Side-chain substitutions in a nanobody directed at an NlpC/P60 protein

The target was an NlpC/P60 domain-containing protein from Enterobacterales: MYEYQSWKGTHYRLGGHSHREIDCSALTQKLYQEAFSIDLPRTTSGQLTRGRKVKKATMHIGDLVFFKTGRSQKHVGIYIGENRFIHASRTKGVTISELTNPYWNQHLLAARRVLPDTVVR

The starting binder was a nanobody of 120 residues: QVQLQESGGGLVQPGGSLRLSCAASGSWSSIKMIGWYRQAPGKQREQVATIIGRSLLIYADSVKGRFTISRDNAKNTVYLQMNSLKPEDTAVYYCNAIYLTSAGRLESSWGQGTQVTVSS

This is the structural model for those sequences.
């Protein structure tokens, strides 16, 4: 038994800060590194250049999803299927949100696929 | 391939407790994300508590402080301890896992659900 849920109710921390202080591209960078050994760029704009472009209708689990959240501000998360994505929200910290939410739906900028093609039988 | 089986649902009075279990079969080590969602009649399914990777935990605001997600790697099982239950917690609770296949793809698996009813 390892990592005996040693901190029940413990909030996630990146770099020793509370999960509310992790920014969106740092989260995707961390998760991709831990899950796939893939080094994403540190910035959202850098991540937006990686992989291949994917239309909303053909997104797969693991695709990076990008949003325009201000005049020059972009936001990134990881698509986890069924209109859900993981991201670091400035107000809520690390959270799961819905693409059916009007704000996220209206501000969807792009999706990018960094992982290998998943349509194989 | 990962298959999920929930258990532990039932009828409980407000203020009571229940523990849900989600037993995984297949490749436990391939799971990258696992957790609980719920769906009440007439509402959309919502995230409740999720484990990402080794130790990142995400709780819905409505359950923070009352629900605890935990994992037992030896038993390939994830638990949801639900305390201080409210009628608003009444729903079908589903376990969901996202796992990495041998082909290098991420796929999702859902359990069949277990009913939790909190009745005054």
């Amino acid at each position: 038994m390892y990592e005996y849920q040693s901190w029940k109710g413990t909030h996630y921390r990146l770099g020793g800060h509370s999960h509310r202080e992790i920014d969106c591209s740092a989260l995707t960078q961390k998760l991709y590194q831990e899950a796939f050994s893939i080094d994403l760029p540190r910035t959202t704009s850098g991540q937006l250049t990686r992989g291949r472009k994917v239309k909303k209708a053909t997104m797969h689990i693991g695709d990076l999803v990008f949003f325009k959240t201000g005049r020059s501000q972009k936001h990134v998360g990881i698509y986890i299927g069924e209109n859900r994505f993981i991201h670091a929200s400035r107000t809520k910290g690390v959270t799961i949100s819905e693409l059916t939410n009007p704000y996220w739906n209206q501000h969807l900028l792009a999706a990018r696929r960094v992982l290998p093609d998943t349509v194989v039988r | 391939q990962v298959q999920l089986q929930e258990s532990g649902g039932g009828l409980v009075q407000p203020g009571g407790s229940l523990r849900l279990s989600c037993a995984a079969s297949g490749s436990w080590s391939s799971i990258k994300m696992i957790g609980w969602y719920r769906q009440a009649p007439g509402k959309q399914r919502e995230q409740v508590a999720t484990i990402i990777g080794r130790s990142l935990l995400i709780y819905a605001d409505s359950v923070k402080g009352r629900f605890t997600i935990s994992r037992d790697n030896a038993k390939n099982t994830v638990y949801l301890q639900m305390n201080s239950l409210k009628p608003e917690d009444t729903a079908v609770y589903y376990c969901n896992a996202i796992y990495l296949t041998s082909a290098g793809r991420l796929e999702s698996s859902w359990g069949q659900g277990t009913q939790v009813t909190v009745s005054s």

Every structure and every effect on binding described here was predicted by computation, not measured. Residues are numbered sequentially along each chain, without an antibody numbering scheme.

The site centred on target strands bearing the nonpolar Ile80, Ile86, Val94 and Ile96, along with the charged Arg84. Loops contributed Ile61, Glu82 and Leu115. In the starting complex, the binder's CDR2 lay against Ile86 and Val94 to Ile96, while CDR3 set Ile98 against target Ile61 and Ile80, and Leu106 against target Phe36, Ile61 and Leu115. The framework took part too, its Tyr37 hydrogen bonding to target Arg84.

The first step, S108E in CDR3, was predicted to make the binder hold the target more strongly. Ser108 had only grazed target Ile61 and Arg84, whereas the longer, negative glutamate formed a salt bridge with Arg84, despite the like charge of target Glu82 nearby. The binder shifted, and Glu82 exchanged a hydrogen bond with binder Trp110 for a salt bridge with binder Arg45. The new charge pairs probably outweighed the repulsion, and this design became the running best.

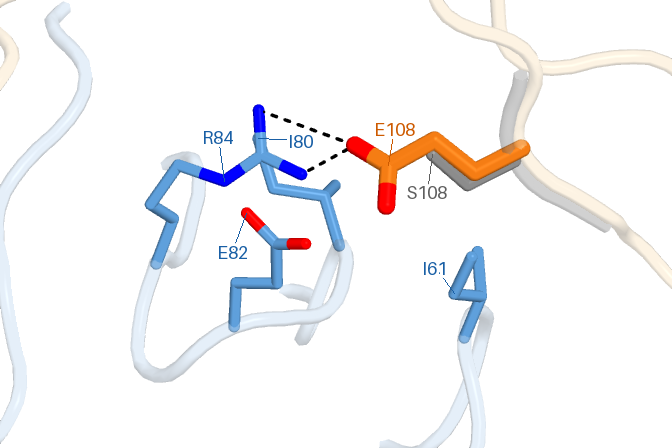
S108E near target Ile61, Glu82 and Arg84, with the old side chain in gray, the new one in orange and target residues in blue. Each close-up shows one of several predicted models, with close polar atoms joined by dashes; some don't hold up in repeat predictions, and the text doesn't count them.

With S55D in CDR2, the predicted affinity rose. Serine had made glancing contact with target Trp7. As the binder moved again, aspartate settled against that ring and paired with target Lys30, either of which may have helped. The substitution was kept alongside S108E.

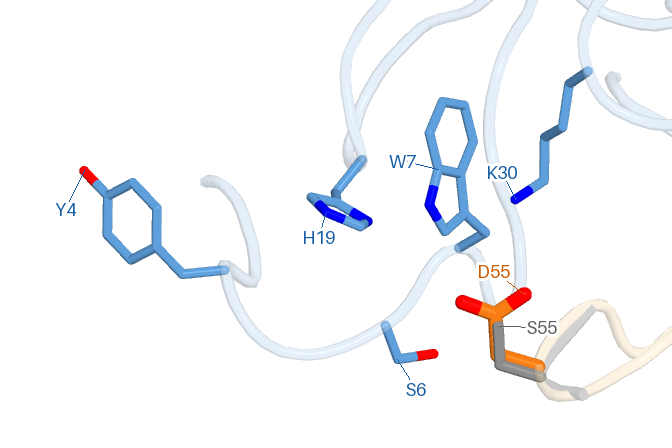
S55D with target residues including Trp7 and Lys30.

Under I52F, also in CDR2, the modelled interface became weaker. Phenylalanine touched target Leu31 and Ile86 just as isoleucine had, but the bridge from binder Asp55 to target Lys30 disappeared. The rigid ring may have been too bulky for this position, and isoleucine stayed.

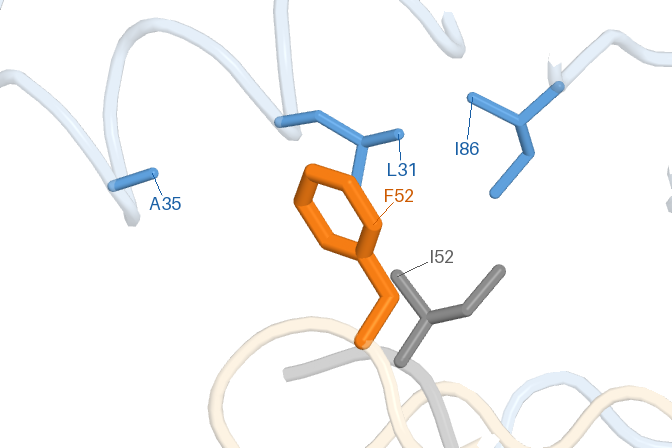
I52F beside target Leu31, Ala35 and Ile86.

Computed binding after L57I moved neither up nor down to any clear degree. Neither isomer made lasting contact with the target from this CDR2 position, and the running best was unchanged.

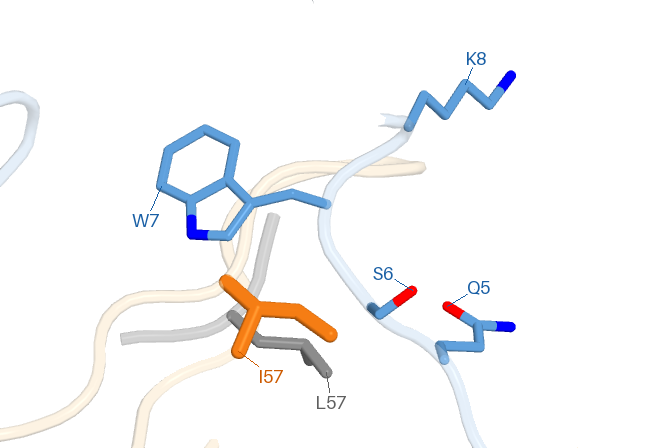
L57I with target Gln5, Ser6, Trp7 and Lys8.

When the binder underwent L56M, its complex was expected to form about as readily as before. In the running best, this CDR2 leucine rested on target Trp7 and Lys30. The flexible methionine also reached Leu27 and Val94, but binder Asp55 lost its salt bridge. Gain and loss may have cancelled, and leucine was retained.

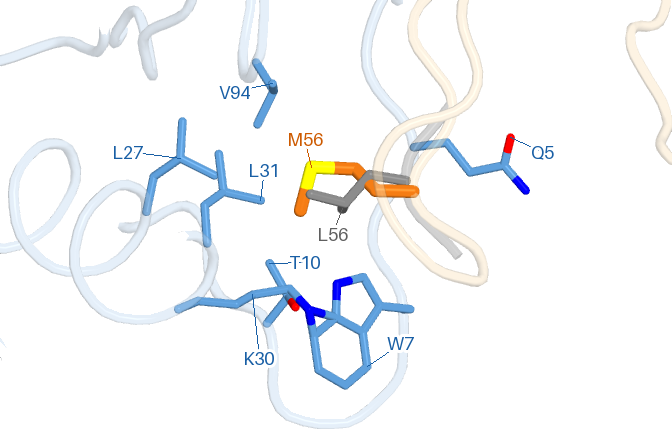
L56M among target residues including Trp7, Leu27, Lys30 and Val94.

For N96Y, at the base of CDR3, the prediction placed the design far below the running best. Asn96, originally hydrogen bonded to target Arg84, by now only brushed it. Tyrosine brushed Arg84 and target Ile96, and binder Glu108 gained contact with target Ile61. These contacts did not explain so large a loss, although a big ring may have been hard to accommodate. The substitution was dropped.

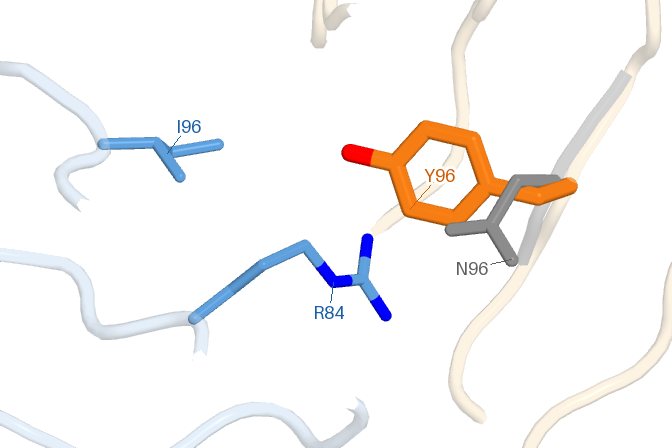
N96Y beside target Arg84 and Ile96.

Edited by I98T, the binder was predicted to bind less strongly. Ile98 had lain against target Ile61 and Ile80, while the smaller, polar threonine scarcely reached Ile61. Poorer coverage of this hydrophobic patch was the likely cost, and threonine was set aside.

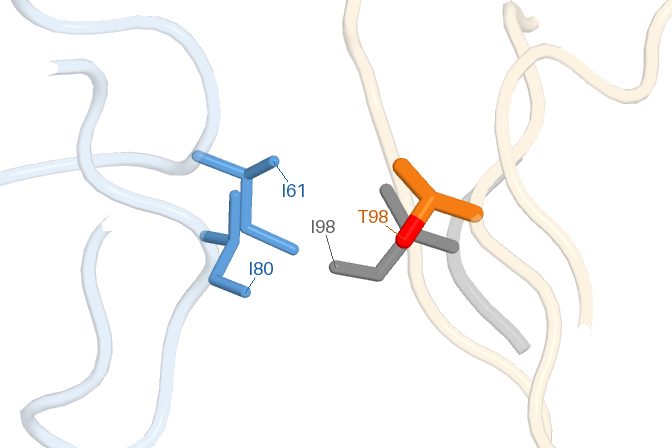
I98T opposite target Ile61 and Ile80.

With L56Y+E108M, the computed affinity stayed about where it was. Tyr56 left target Trp7, kept Lys30 and added Leu27, Leu31 and Val94. Met108 gave up the bridge to target Arg84, removed the like charge beside Glu82 and leaned on Ile61. The binder shifted, and its Trp110 regained the hydrogen bond to Glu82. New packing may have offset the lost charge pair, but the two effects could not be separated. Neither substitution was kept.

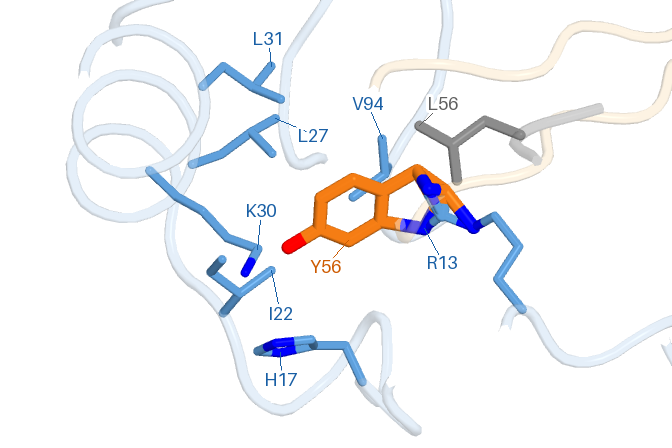
L56Y among target residues including Leu27, Lys30, Leu31 and Val94.

Under L57R, the predicted interface became neither appreciably stronger nor weaker. Arginine, like leucine and isoleucine, found no stable partner on the target, suggesting that this side chain had little part in recognition. It was not adopted.

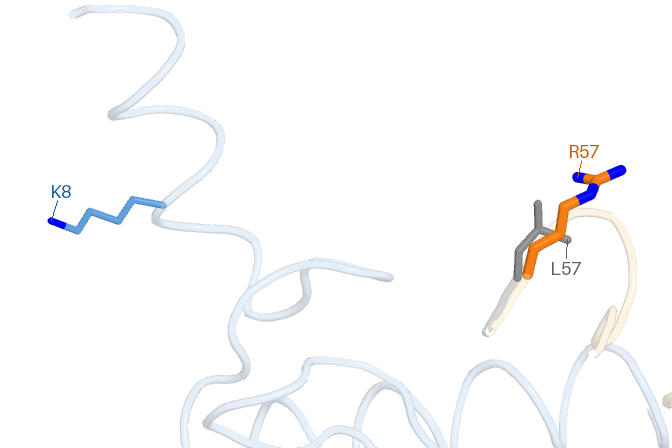
L57R with target Lys8.

According to the model, binding after I58V in CDR2 held roughly steady. Isoleucine had spanned target Val94, Thr95 and Ile96, and valine, a carbon shorter, no longer reached Ile96. That contact seemed dispensable, though the running best kept isoleucine.

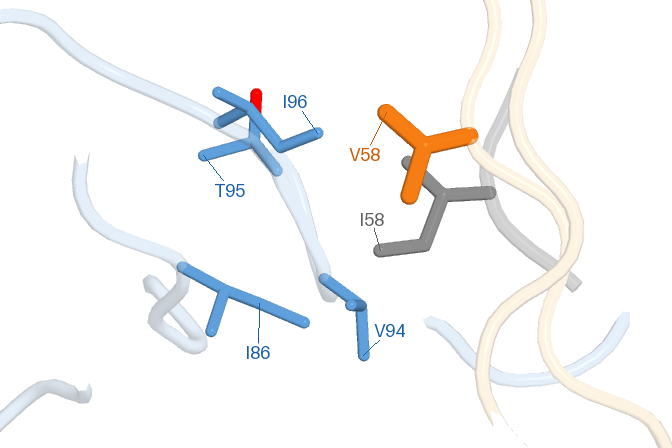
I58V with target Ile86, Val94, Thr95 and Ile96.

After I98F, the complex was expected to form far less readily. Phenylalanine still touched target Ile61 and Ile80, but binder Met33 lost its hold on Ile80, and binder Leu106 parted from target Leu115. The larger ring apparently disturbed the packing around it, and it was discarded.

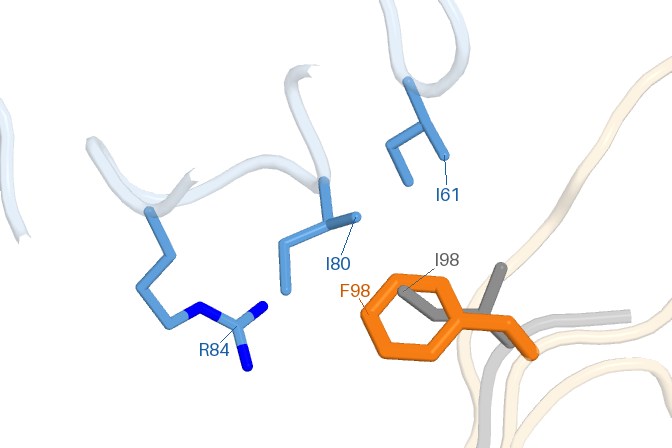
I98F with target Ile61, Ile80 and Arg84.

For I98V, the calculation put the design far below the running best. Valine kept contact with target Ile61 but fell short of Ile80, and binder Asp55 lost its salt bridge. Since both smaller and larger residues had fared worse, the position seemed to need the particular shape of isoleucine, which remained. The contacts did not make clear why valine cost more than threonine.

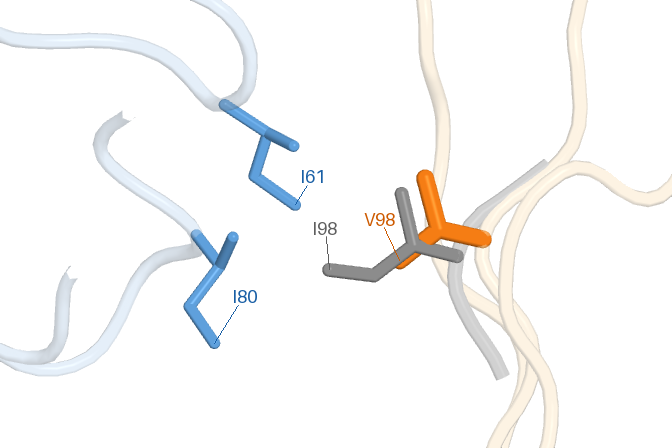
I98V opposite target Ile61 and Ile80.

Carrying E108D, the binder was predicted to hold the target less strongly. Aspartate touched target Ile61 and remained near the negative Glu82, but made no bridge to Arg84, and the bridge from binder Asp55 was also lost. The shorter acid presumably bore the repulsion without the compensating attraction. Glutamate was retained.

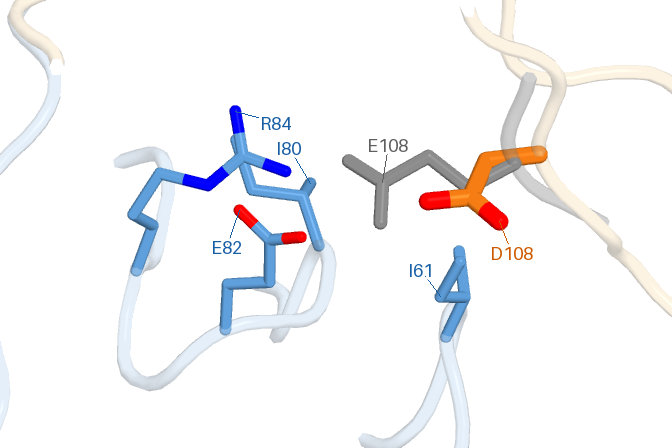
E108D with target Ile61, Ile80, Glu82 and Arg84.

With S102R+G104P in CDR3, the modelled affinity was essentially unchanged. Neither original residue had engaged the target consistently, nor did Arg102. Pro104 met target Pro116, while binder Leu106 lost target Leu115, perhaps an even trade. The pair was not carried forward.

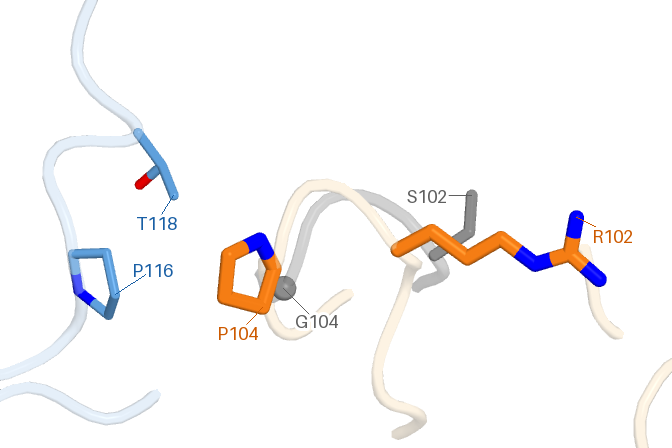
S102R+G104P with target Pro116 and Thr118.

Under I52V+G53L in CDR2, the predicted interface became stronger. Val52 kept target Ile86 but released Leu31. Leu53, replacing a glycine that had no persistent contact, covered Leu31, Glu34 and Ala35 on a target helix. This added packing was a plausible source of the gain, although neither substitution was tried alone. The bridge from binder Asp55 to target Lys30 was lost here too, so its loss was an uncertain explanation for earlier declines. Both substitutions entered the running best.

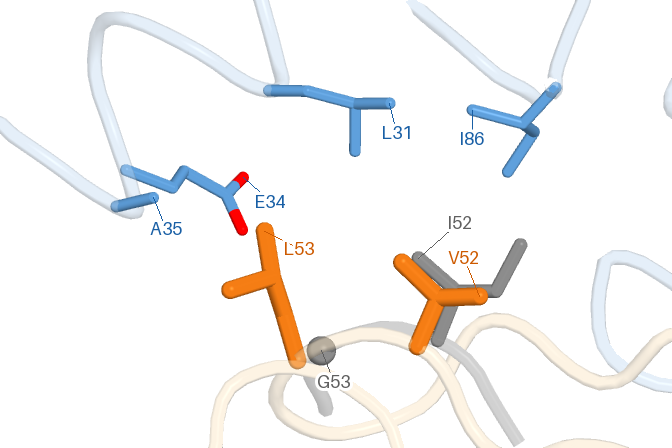
I52V+G53L with target Leu31, Glu34, Ala35 and Ile86.

Computed binding after L56D+E108R moved downward from the new running best. Leu56 had by now returned to target Val94, and aspartate abandoned that contact. Arg108 replaced the bridge to target Arg84 with a hydrogen bond to the backbone of target Ile80. As the binder shifted, its Tyr37 lost the hydrogen bond to Arg84, its Arg45 gained a backbone hydrogen bond with that residue, and its Arg54 paired with target Glu34. Lost nonpolar contact, the reversed charge or both could have been responsible, and the pair was rejected.

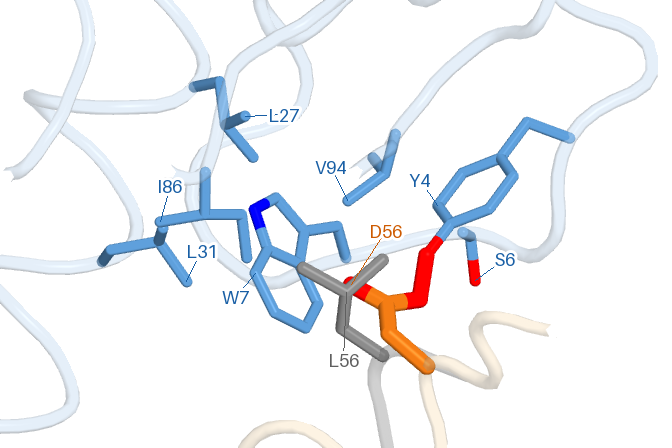
L56D among target residues including Trp7, Leu27, Leu31 and Val94.

When the binder underwent I58L+R105N, its complex was expected to form about as readily. Leu58 kept target Ile86, Val94 and Ile96 but lost Thr95. In CDR3, Arg105 no longer held its starting contacts, and asparagine in its place touched target Thr118. These small exchanges were not retained.

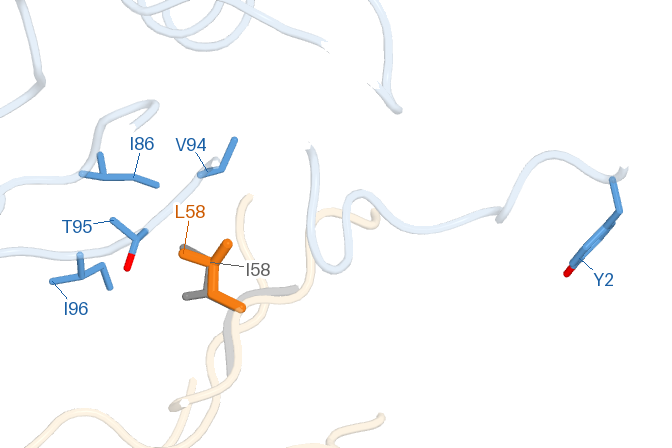
I58L with target residues including Ile86, Val94, Thr95 and Ile96.

For S29D in CDR1, the prediction came out about level with the running best. Both serine and aspartate lay away from the target, so the added charge had no partner there, and serine stayed.

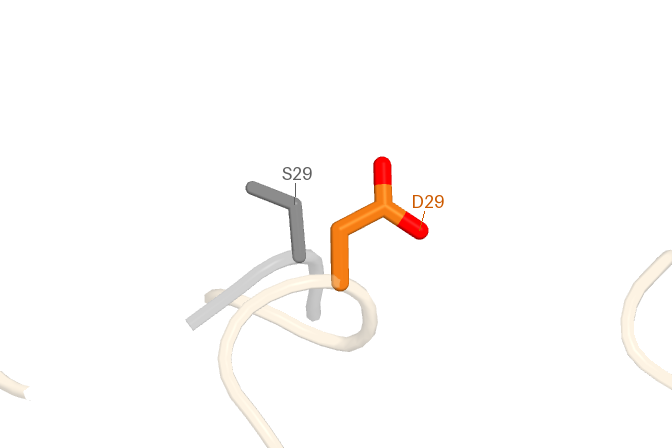
S29D, with no target residue near enough to be drawn.

The best design overall carried I52V+G53L+S55D+S108E and was predicted to bind far better than the start, with a confidently modelled interface: QVQLQESGGGLVQPGGSLRLSCAASGSWSSIKMIGWYRQAPGKQREQVATIVLRDLLIYADSVKGRFTISRDNAKNTVYLQMNSLKPEDTAVYYCNAIYLTSAGRLEESWGQGTQVTVSS

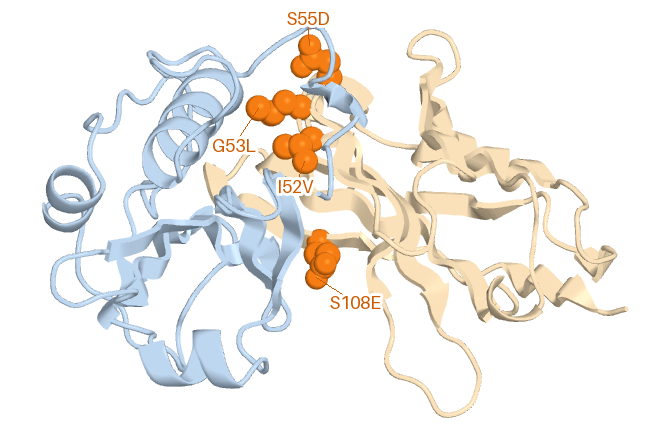
The whole final complex, with the target in pale blue, the binder in pale orange and the side chains that differ from the start as orange spheres.

Taken together, the predictions favored a closely fitted hydrophobic surface with complementary charges beside it. They called for isoleucine at binder position 98, against target Ile61 and Ile80, and favored glutamate at 108, long enough to reach target Arg84. In CDR2 they preferred a compact Val52 on target Ile86 together with Leu53 on the helix bearing Leu31 and Ala35. Binder positions 56 and 58, near target Val94, accepted several largely nonpolar side chains, and Asp55 helped when introduced, though its salt bridge did not last. Binder Met33, Gln47, Thr50 and Leu106 supplied further packing, while Tyr37 and Arg45 held target Arg84 and Glu82 respectively, but none of these was varied.

The predictions disfavored aromatic rings at binder positions 52, 96 and 98, smaller residues at 98, a shortened acid at 108, and the combination of an acid at 56 with a base at 108. They offered no reward for substitutions at 29 or 57, where the side chains did not engage the target.